The site on this MerR family transcriptional regulator from Gammaproteobacteria poses a problem of mixed chemistry. Glutamates lie beside exposed hydrophobic side chains, and next to them runs a stretch of proline, leucine, serine and threonine. A binder has to cover the greasy parts without stranding the carboxylates and hydroxyls away from hydrogen-bond partners.

The target sequence is: MKNEITRLLSGAIVEEDSHVSFNQLCHCCSLSEEQIISMIEHGIIEPLEPLLTSSYWQFSGGCIIRIQTAVRLQHDLEINLAGTALALELLDEIRNLRQQVKSLQRD

The starting nanobody is: EVQLVESGGGLVQAGGSLRLSCAASGSITNVLAEGWYRQAPGKQRVVVASILLFGKTYYSNSVKGRFTISRDNAKNTVYLQMNSLKPEDTAVYYCWLSQKGGLEYWGQGTQVTVSS

Here is the predicted structure of the unmutated complex.
């Protein structure tokens, strides 16, 4: 799993502070528009301005990496998108808690 | 091609309620999202609510908690339930619908007037 995720990240040529359109996101991740919308609806990713119509949606570049991670988790663990979304949320929380522990550790 | 027809607008007192309907006809396939814009006299159009393919909704801050968007797929109709109406809600309300490939459609609009 780690080697597959690293390989995908090394193939992604998108700066995290850049914006990508809905169409660009589908292309970069090789996913249909419906698949991207399903990820939005599961809270895996979010458009920067969700109240625009979908042709005007923009996403942060970090969404590409998150989608690629979601696809790999879904495939490698053989779980559905809801389980994938939960796994990503738990990983985010673990990362946050580890940062808090590090900031509290002085010794 | 898709055609959208709004109905349900009208005159209502502040604090009242209205329910807008948007009936879609024609080639209604591959729908990704639907929603409502409004345009007050002399102002730009603003989005008030949207509903995505699998049911997630978004609301502007000015209408959160008062408006509810919903969809009846059997009737190809999207609704906007507007409660606790304020004079600031006075506008022409337009529905919109997006399809795969960047195709977007707009209705003719329905007038909503909220008197104080």
């Amino acid at each position: 799993m780690k080697n597959e995720i690293t390989r995908l990240l090394s193939g992604a040529i998108v700066e995290e502070d850049s914006h990508v359109s809905f169409n660009q996101l589908c292309h970069c991740c090789s996913l249909s528009e419906e698949q991207i919308i399903s990820m939005i609806e599961h809270g895996i990713i979010e458009p920067l301005e969700p109240l625009l119509t979908s042709s005007y949606w923009q996403f942060s570049g970090g969404c590409i990496i998150r989608i690629q991670t979601a696809v790999r988790l879904q495939h490698d663990l053989e779980i559905n998108l809801a389980g994938t979304a939960l796994a990503l949320e738990l990983l985010d929380e673990i990362r946050n808690l580890r940062q808090q522990v590090k900031s509290l550790q002085r010794d | 091609e898709v055609q959208l027809v709004e109905s349900g607008g009208g005159l209502v007192q502040a604090g009242g309620s209205l329910r807008l309907s948007c009936a879609a006809s024609g080639s209604i396939t591959n729908v990704l999202a639907e929603g409502w814009y409004r345009q007050a006299p002399g102002k730009q159009r603003v989005v008030v609510a949207s509903i995505l393919l699998f049911g997630k909704t978004y609301y502007s801050n000015s209408v959160k908690g008062r408006f509810t968007i919903s969809r009846d797929n059997a009737k190809n109709t999207v609704y906007l339930q507007m409660n606790s109406l304020k004079p600031e809600d006075t506008a022409v309300y337009y529905c919109w619908l997006s399809q795969k490939g960047g195709l977007e459609y707009w209705g003719q609009g329905t007038q909503v007037t909220v008197s104080s």

Residues are numbered sequentially along each chain, not by an antibody scheme. Every structure here, and every gain, loss or tie, is computed rather than measured.

At the outset, the nanobody's CDR2 gathers around target Glu41 and Glu46, CDR1 lies against target Glu33, Glu34 and Ile37, and CDR3 reaches from Glu33 to the target's Thr53, Ser54 and Ser55. Each mutant is made from the best design so far, the parent, and compared with it.

L52V, in CDR2, is predicted to bind far more loosely than the parent. The leucine rests against target Ile37, Glu41 and Trp57, whereas the valine mutant cannot be placed reliably. Valine is shorter and branches near the backbone, so it probably cannot fill the same space.

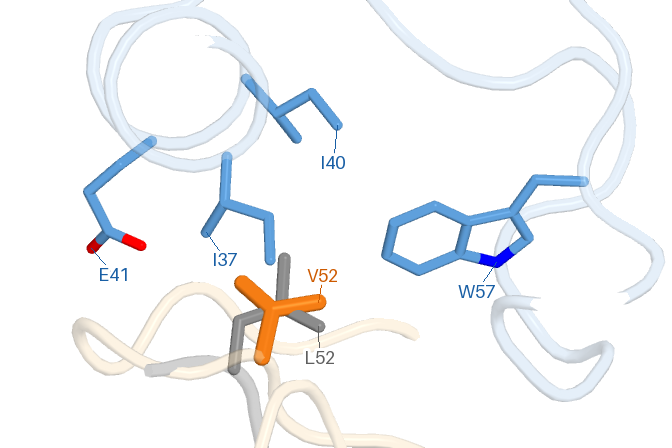
L52V near target Ile37, Ile40, Glu41 and Trp57, with the old side chain gray, the new one orange and the target's residues blue. Dashes in these pictures mark polar contacts in a single prediction; some don't hold up in repeat predictions, and the text doesn't count them.

In the calculations, N30G strengthens binding. This CDR1 asparagine only grazes target Glu34, the glycine makes no lasting contact, and binder Lys100 stops leaning on target Glu33. The contacts do not explain the gain, though glycine may let the loop settle more easily. N30G is carried forward.

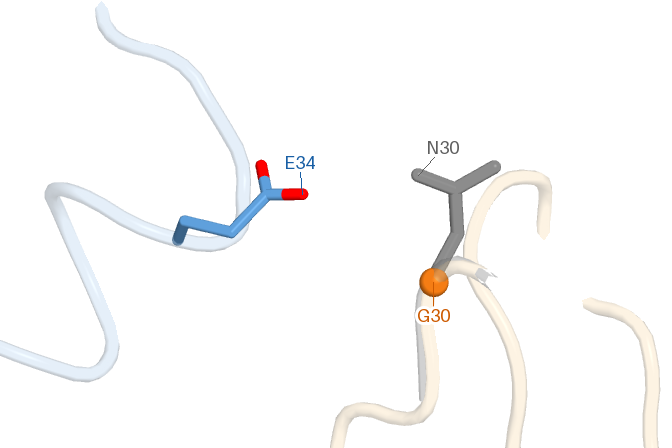
N30G beside target Glu34.

With L52D in place, the modelled target is engaged far less well. The leucine's contacts with target Glu41 and Trp57 go, and the nanobody takes a different pose, with the aspartate against target Leu51. A short, charged side chain presumably suits neither the indole nor the neighboring carboxylate.

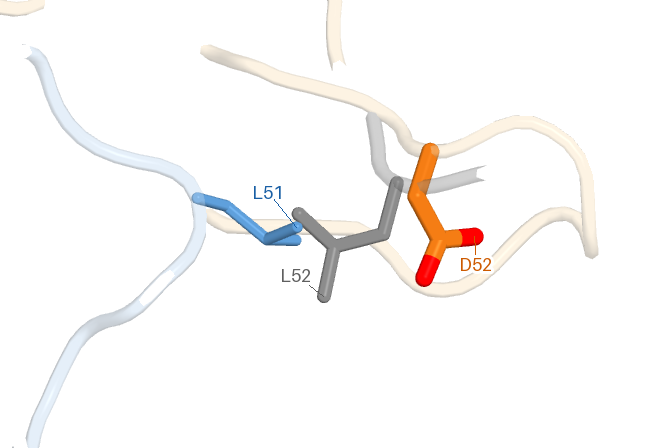
L52D with target Leu51, the old binder laid onto the new pose.

Versus the parent, W96F is predicted to be an equally good binder. Either ring at this CDR3 position lies against target Thr53, and binder Leu32 picks up target Phe22. The smaller aromatic seems sufficient, but with no gain, tryptophan stays.

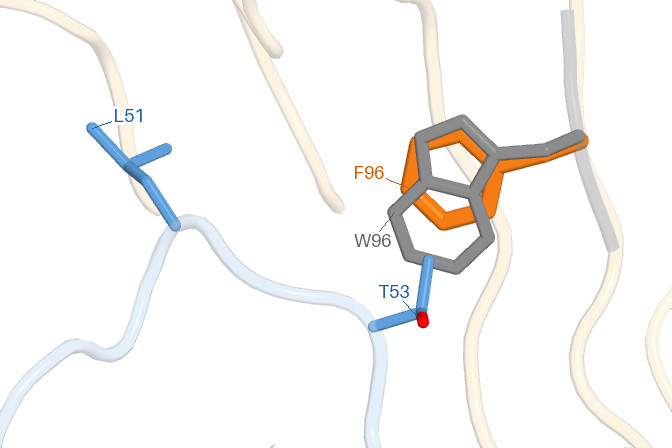
W96F near target Leu51 and Thr53.

For K100R, in CDR3, the computed affinity holds steady. The lysine lies along target Glu34 and forms a salt bridge with it. Arginine keeps the bridge without the packing, so one cation largely stands in for another.

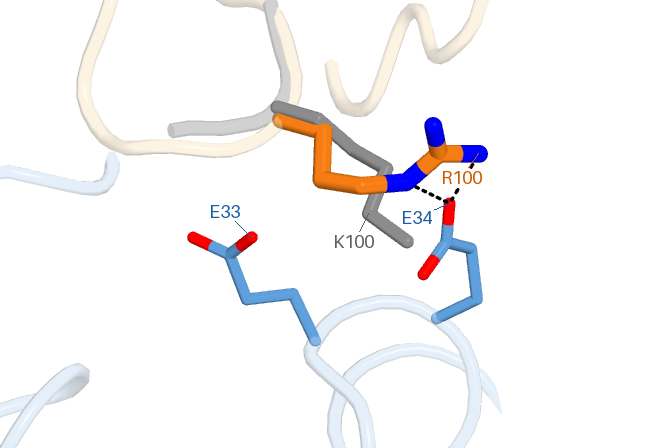
K100R near target Glu33 and Glu34.

K100S is likewise predicted to be on par with the parent. Serine gives up the salt bridge to target Glu34 and merely brushes Glu33. The ion pair apparently contributes little, as is common when water competes for both charges.

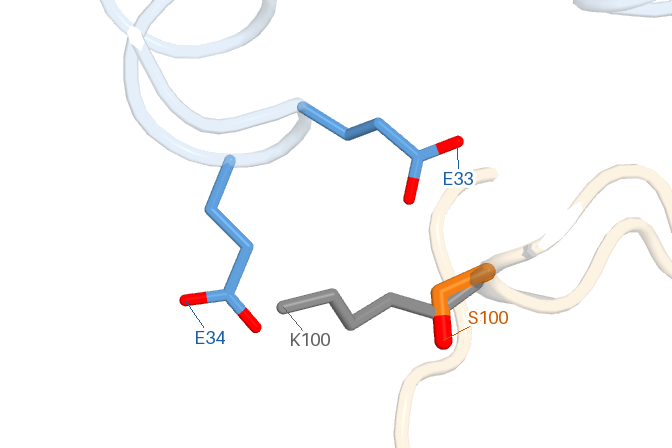
K100S near target Glu33 and Glu34.

The calculations have E104D, in CDR3, strengthening binding. Both acids hydrogen-bond to target Thr53 and Ser55 and sit against Thr53, so the visible differences lie elsewhere. Binder Ala33 now meets target Trp57, and binder Ser50 hydrogen-bonds to the backbone of target Pro50 and touches Leu51, while binder Leu32 leaves target Glu34. Being one methylene shorter, aspartate may let the nanobody seat more closely. The parent now carries N30G/E104D.

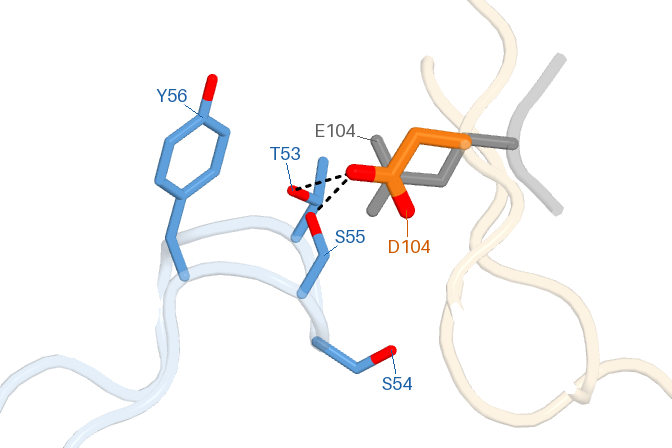
E104D near target Thr53, Ser54, Ser55 and Tyr56.

With S50R in CDR2, predicted engagement of the target is far worse. The serine has its hydrogen bond to the target's Pro50 backbone and its contact with Leu51, while the arginine mutant yields no trustworthy complex. There is probably no room for a long, charged side chain so close to the target's loop.

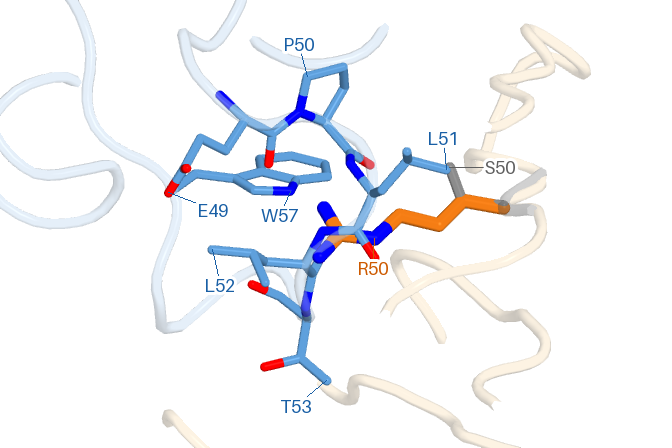
S50R near target Pro50, Leu51 and Trp57, the mutant laid onto the earlier design's pose.

Against the parent, S98W is expected to be the weaker binder. This CDR3 serine hydrogen-bonds to both the side chain and backbone of target Ser54. Tryptophan trades those bonds for contact with target Phe22, Ile37, Ser54, Ser55 and Trp57. Other binder aromatics gain contacts too, but binder Ala33 and Ser50 lose theirs. The added bulk seems to disturb the seating more than the new packing repays.

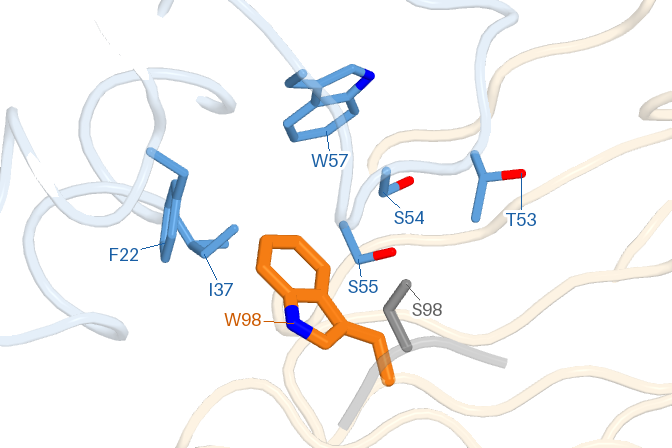
S98W among target Phe22, Ile37, Thr53, Ser54, Ser55 and Trp57.

For G101R, the modelled affinity is essentially unchanged. This CDR3 position hydrogen-bonds to target Glu33 through its backbone, which arginine does as well, without adding a salt bridge. Binder Leu32 gains target Phe22 and binder Lys100 regains target Glu33, to no evident benefit.

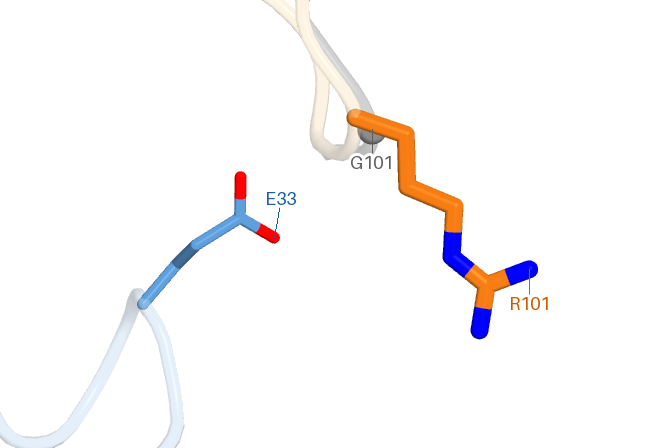
G101R beside target Glu33.

K100N comes out level with the parent in the prediction. Asparagine replaces the lysine's salt bridge with hydrogen bonds to target Glu33 and Glu34. With lysine, arginine, serine and asparagine all comparable, positive charge looks optional here.

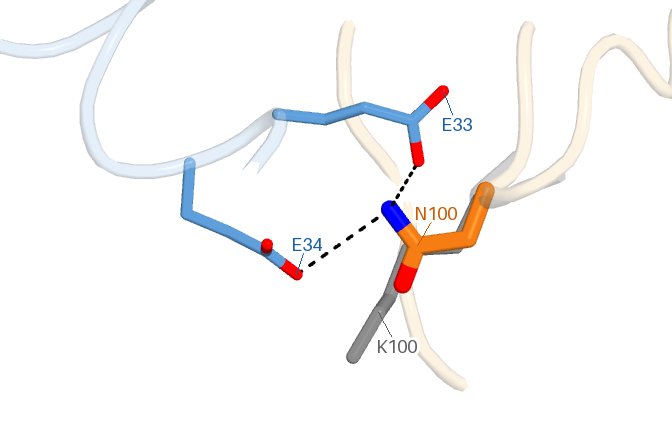
K100N near target Glu33 and Glu34.

In the calculations, L52Y leaves binding about where it is. Tyrosine keeps the leucine's contacts with target Ile40, Glu41 and Trp57, adds Ile37, Pro47 and Pro50, and hydrogen-bonds to the Pro50 backbone. However, binder Lys56 loses its bond to the target's Ile40 backbone and its salt bridge to Glu46, and binder Tyr58 loses its hydrogen bond to that same glutamate. The gains and losses plausibly cancel, and leucine stays.

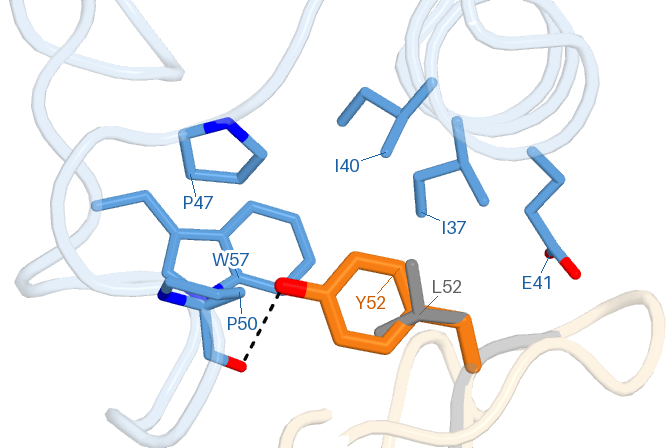
L52Y among target Ile37, Ile40, Glu41, Pro47, Pro50 and Trp57.

With G55K in CDR2, the target is predicted to be held less well. The glycine's backbone hydrogen-bonds to target Glu41, but the lysine finds no stable partner despite the nearby acid. Binder Leu32, Leu52 and Leu53 lose target Glu33, Glu41 and Glu34 respectively, with the first two shifting to the target's Ser54 and its Pro47 and Pro50. The turn may need a backbone shape that glycine adopts most easily.

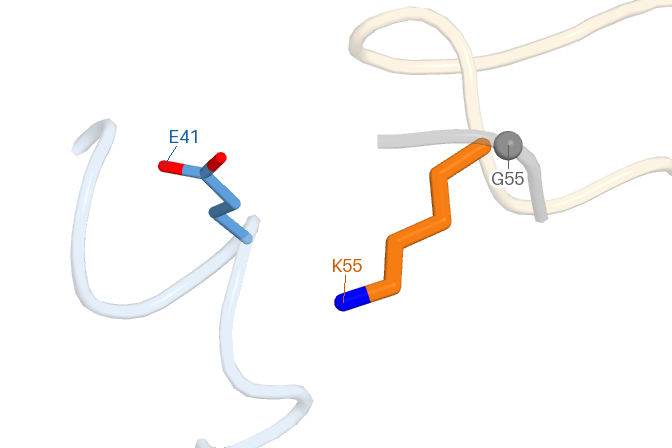
G55K near target Glu41, the old binder laid onto the new pose.

Versus the parent, D104L is predicted to be the weaker binder. Leucine still touches target Thr53 but cannot hydrogen-bond to it or to Ser55, and the contacts of binder Ala33 and Ser50 disappear. Taken with the glutamate, this suggests that both hydrogen bonding and short reach matter.

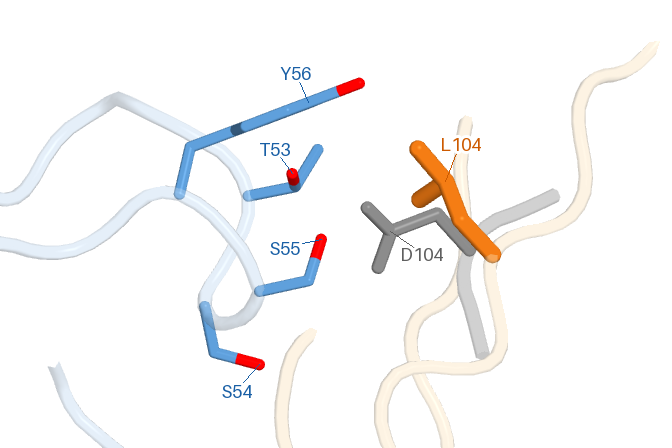
D104L near target Thr53, Ser54, Ser55 and Tyr56.

For F54W, the computed affinity declines sharply. This CDR2 phenylalanine covers target Ile37, Ser38 and Glu41 and makes a backbone hydrogen bond to Glu41. Tryptophan touches only Ile40 and Glu41, the hydrogen bond goes, and binder Leu32, Leu52 and Leu53 each lose a target glutamate. The larger ring probably cannot lie on the helix without displacing the loop.

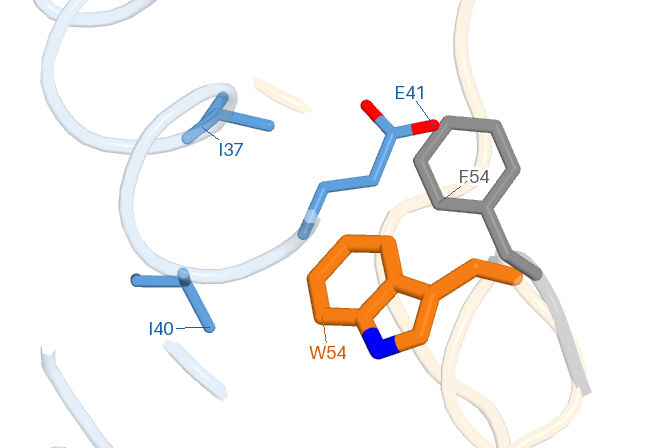
F54W near target Ile37, Ile40 and Glu41, the old binder laid onto the new pose.

W96I is modelled as a far looser binder than the parent. Tryptophan here lies against the target's Leu52 and Thr53, and with isoleucine no dependable arrangement emerges. Since phenylalanine is tolerated, the need appears to be for a flat aromatic ring, not hydrophobicity alone.

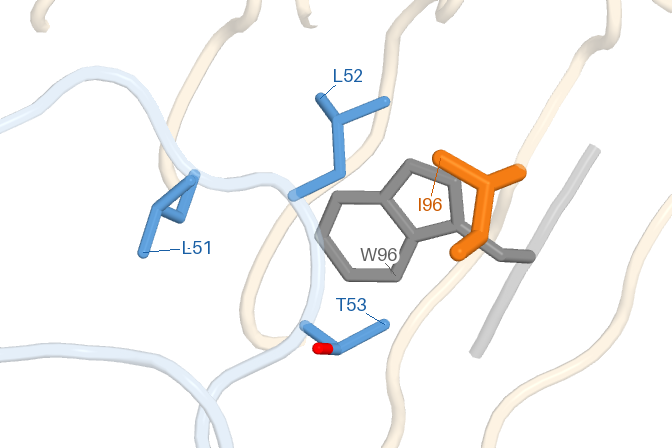
W96I near target Leu51, Leu52 and Thr53.

The calculations show Y58W greatly weakening binding. This CDR2 tyrosine hydrogen-bonds to target Glu46 and rests against Glu46, Pro50 and Leu51, while the mutant's placement is uncertain. Tryptophan lacks the hydroxyl, but L52Y loses that bond with no net cost, so the wider ring may well be part of the trouble.

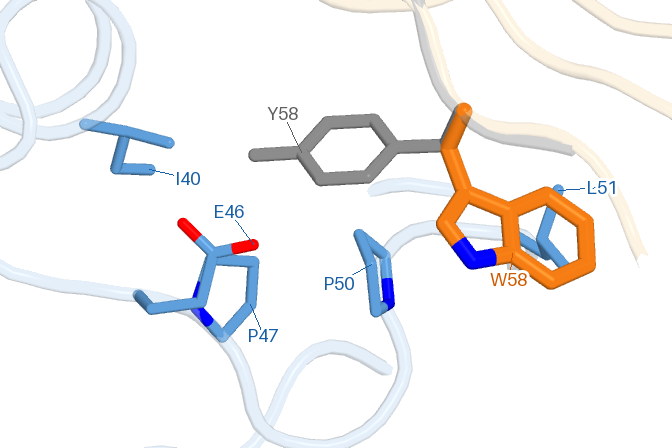
Y58W near target Glu46, Pro50 and Leu51, the mutant laid onto the earlier design's pose.

With G55R in place, modelled engagement of the target is worse. Arginine hydrogen-bonds to the backbone of target Glu41, replacing the bond from the glycine's own backbone, and forms no salt bridge. Binder Leu32, Leu52 and Leu53 rearrange as they do with lysine, which again suggests that losing glycine unsettles the turn.

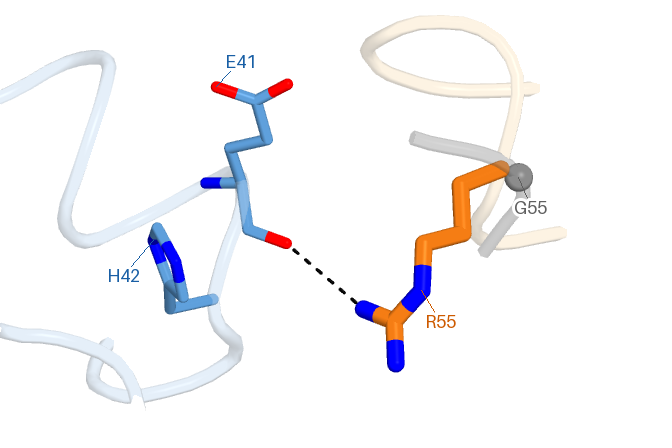
G55R near target Glu41 and His42, the old binder laid onto the new pose.

The best design is N30G/E104D, predicted to bind far better than the starting nanobody, with a confidently modelled interface. Its sequence is: EVQLVESGGGLVQAGGSLRLSCAASGSITGVLAEGWYRQAPGKQRVVVASILLFGKTYYSNSVKGRFTISRDNAKNTVYLQMNSLKPEDTAVYYCWLSQKGGLDYWGQGTQVTVSS

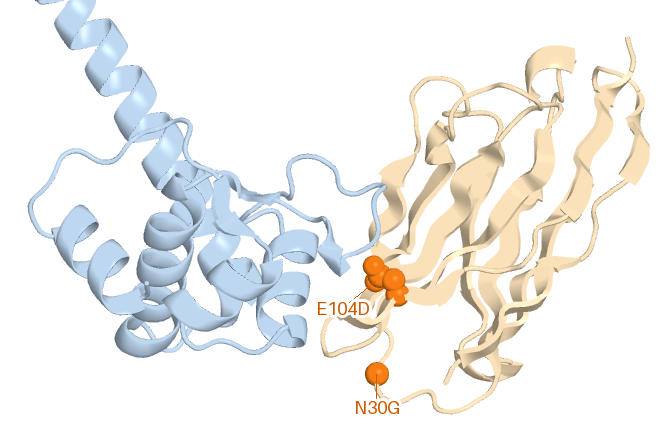
The whole final complex, with the target pale blue, the binder pale orange and the side chains that differ from the start as orange spheres.

What the predictions favor against this target is close fit over added bulk or charge. CDR2 carries much of the interface, with the backbone of binder residues 53 to 56 bonding to target Glu41. It does best with leucine or tyrosine at 52, phenylalanine at 54, glycine at 55, tyrosine at 58 against target Glu46 and Pro50, and a small serine at 50. Facing the target's Thr53 to Ser55, the binder wants an aromatic at 96, serine at 98 and a short hydrogen-bonding acid at 104. Glycine is preferred to asparagine at binder position 30, while 100 and 101 accept every change tried.

The predictions argue against short or acidic side chains at binder position 52, tryptophan at 54, 58 or 98, and aliphatic replacements at 96 or 104. Although the site is acidic, none of the added lysines or arginines improves predicted binding, and at 50 and 55 they weaken it.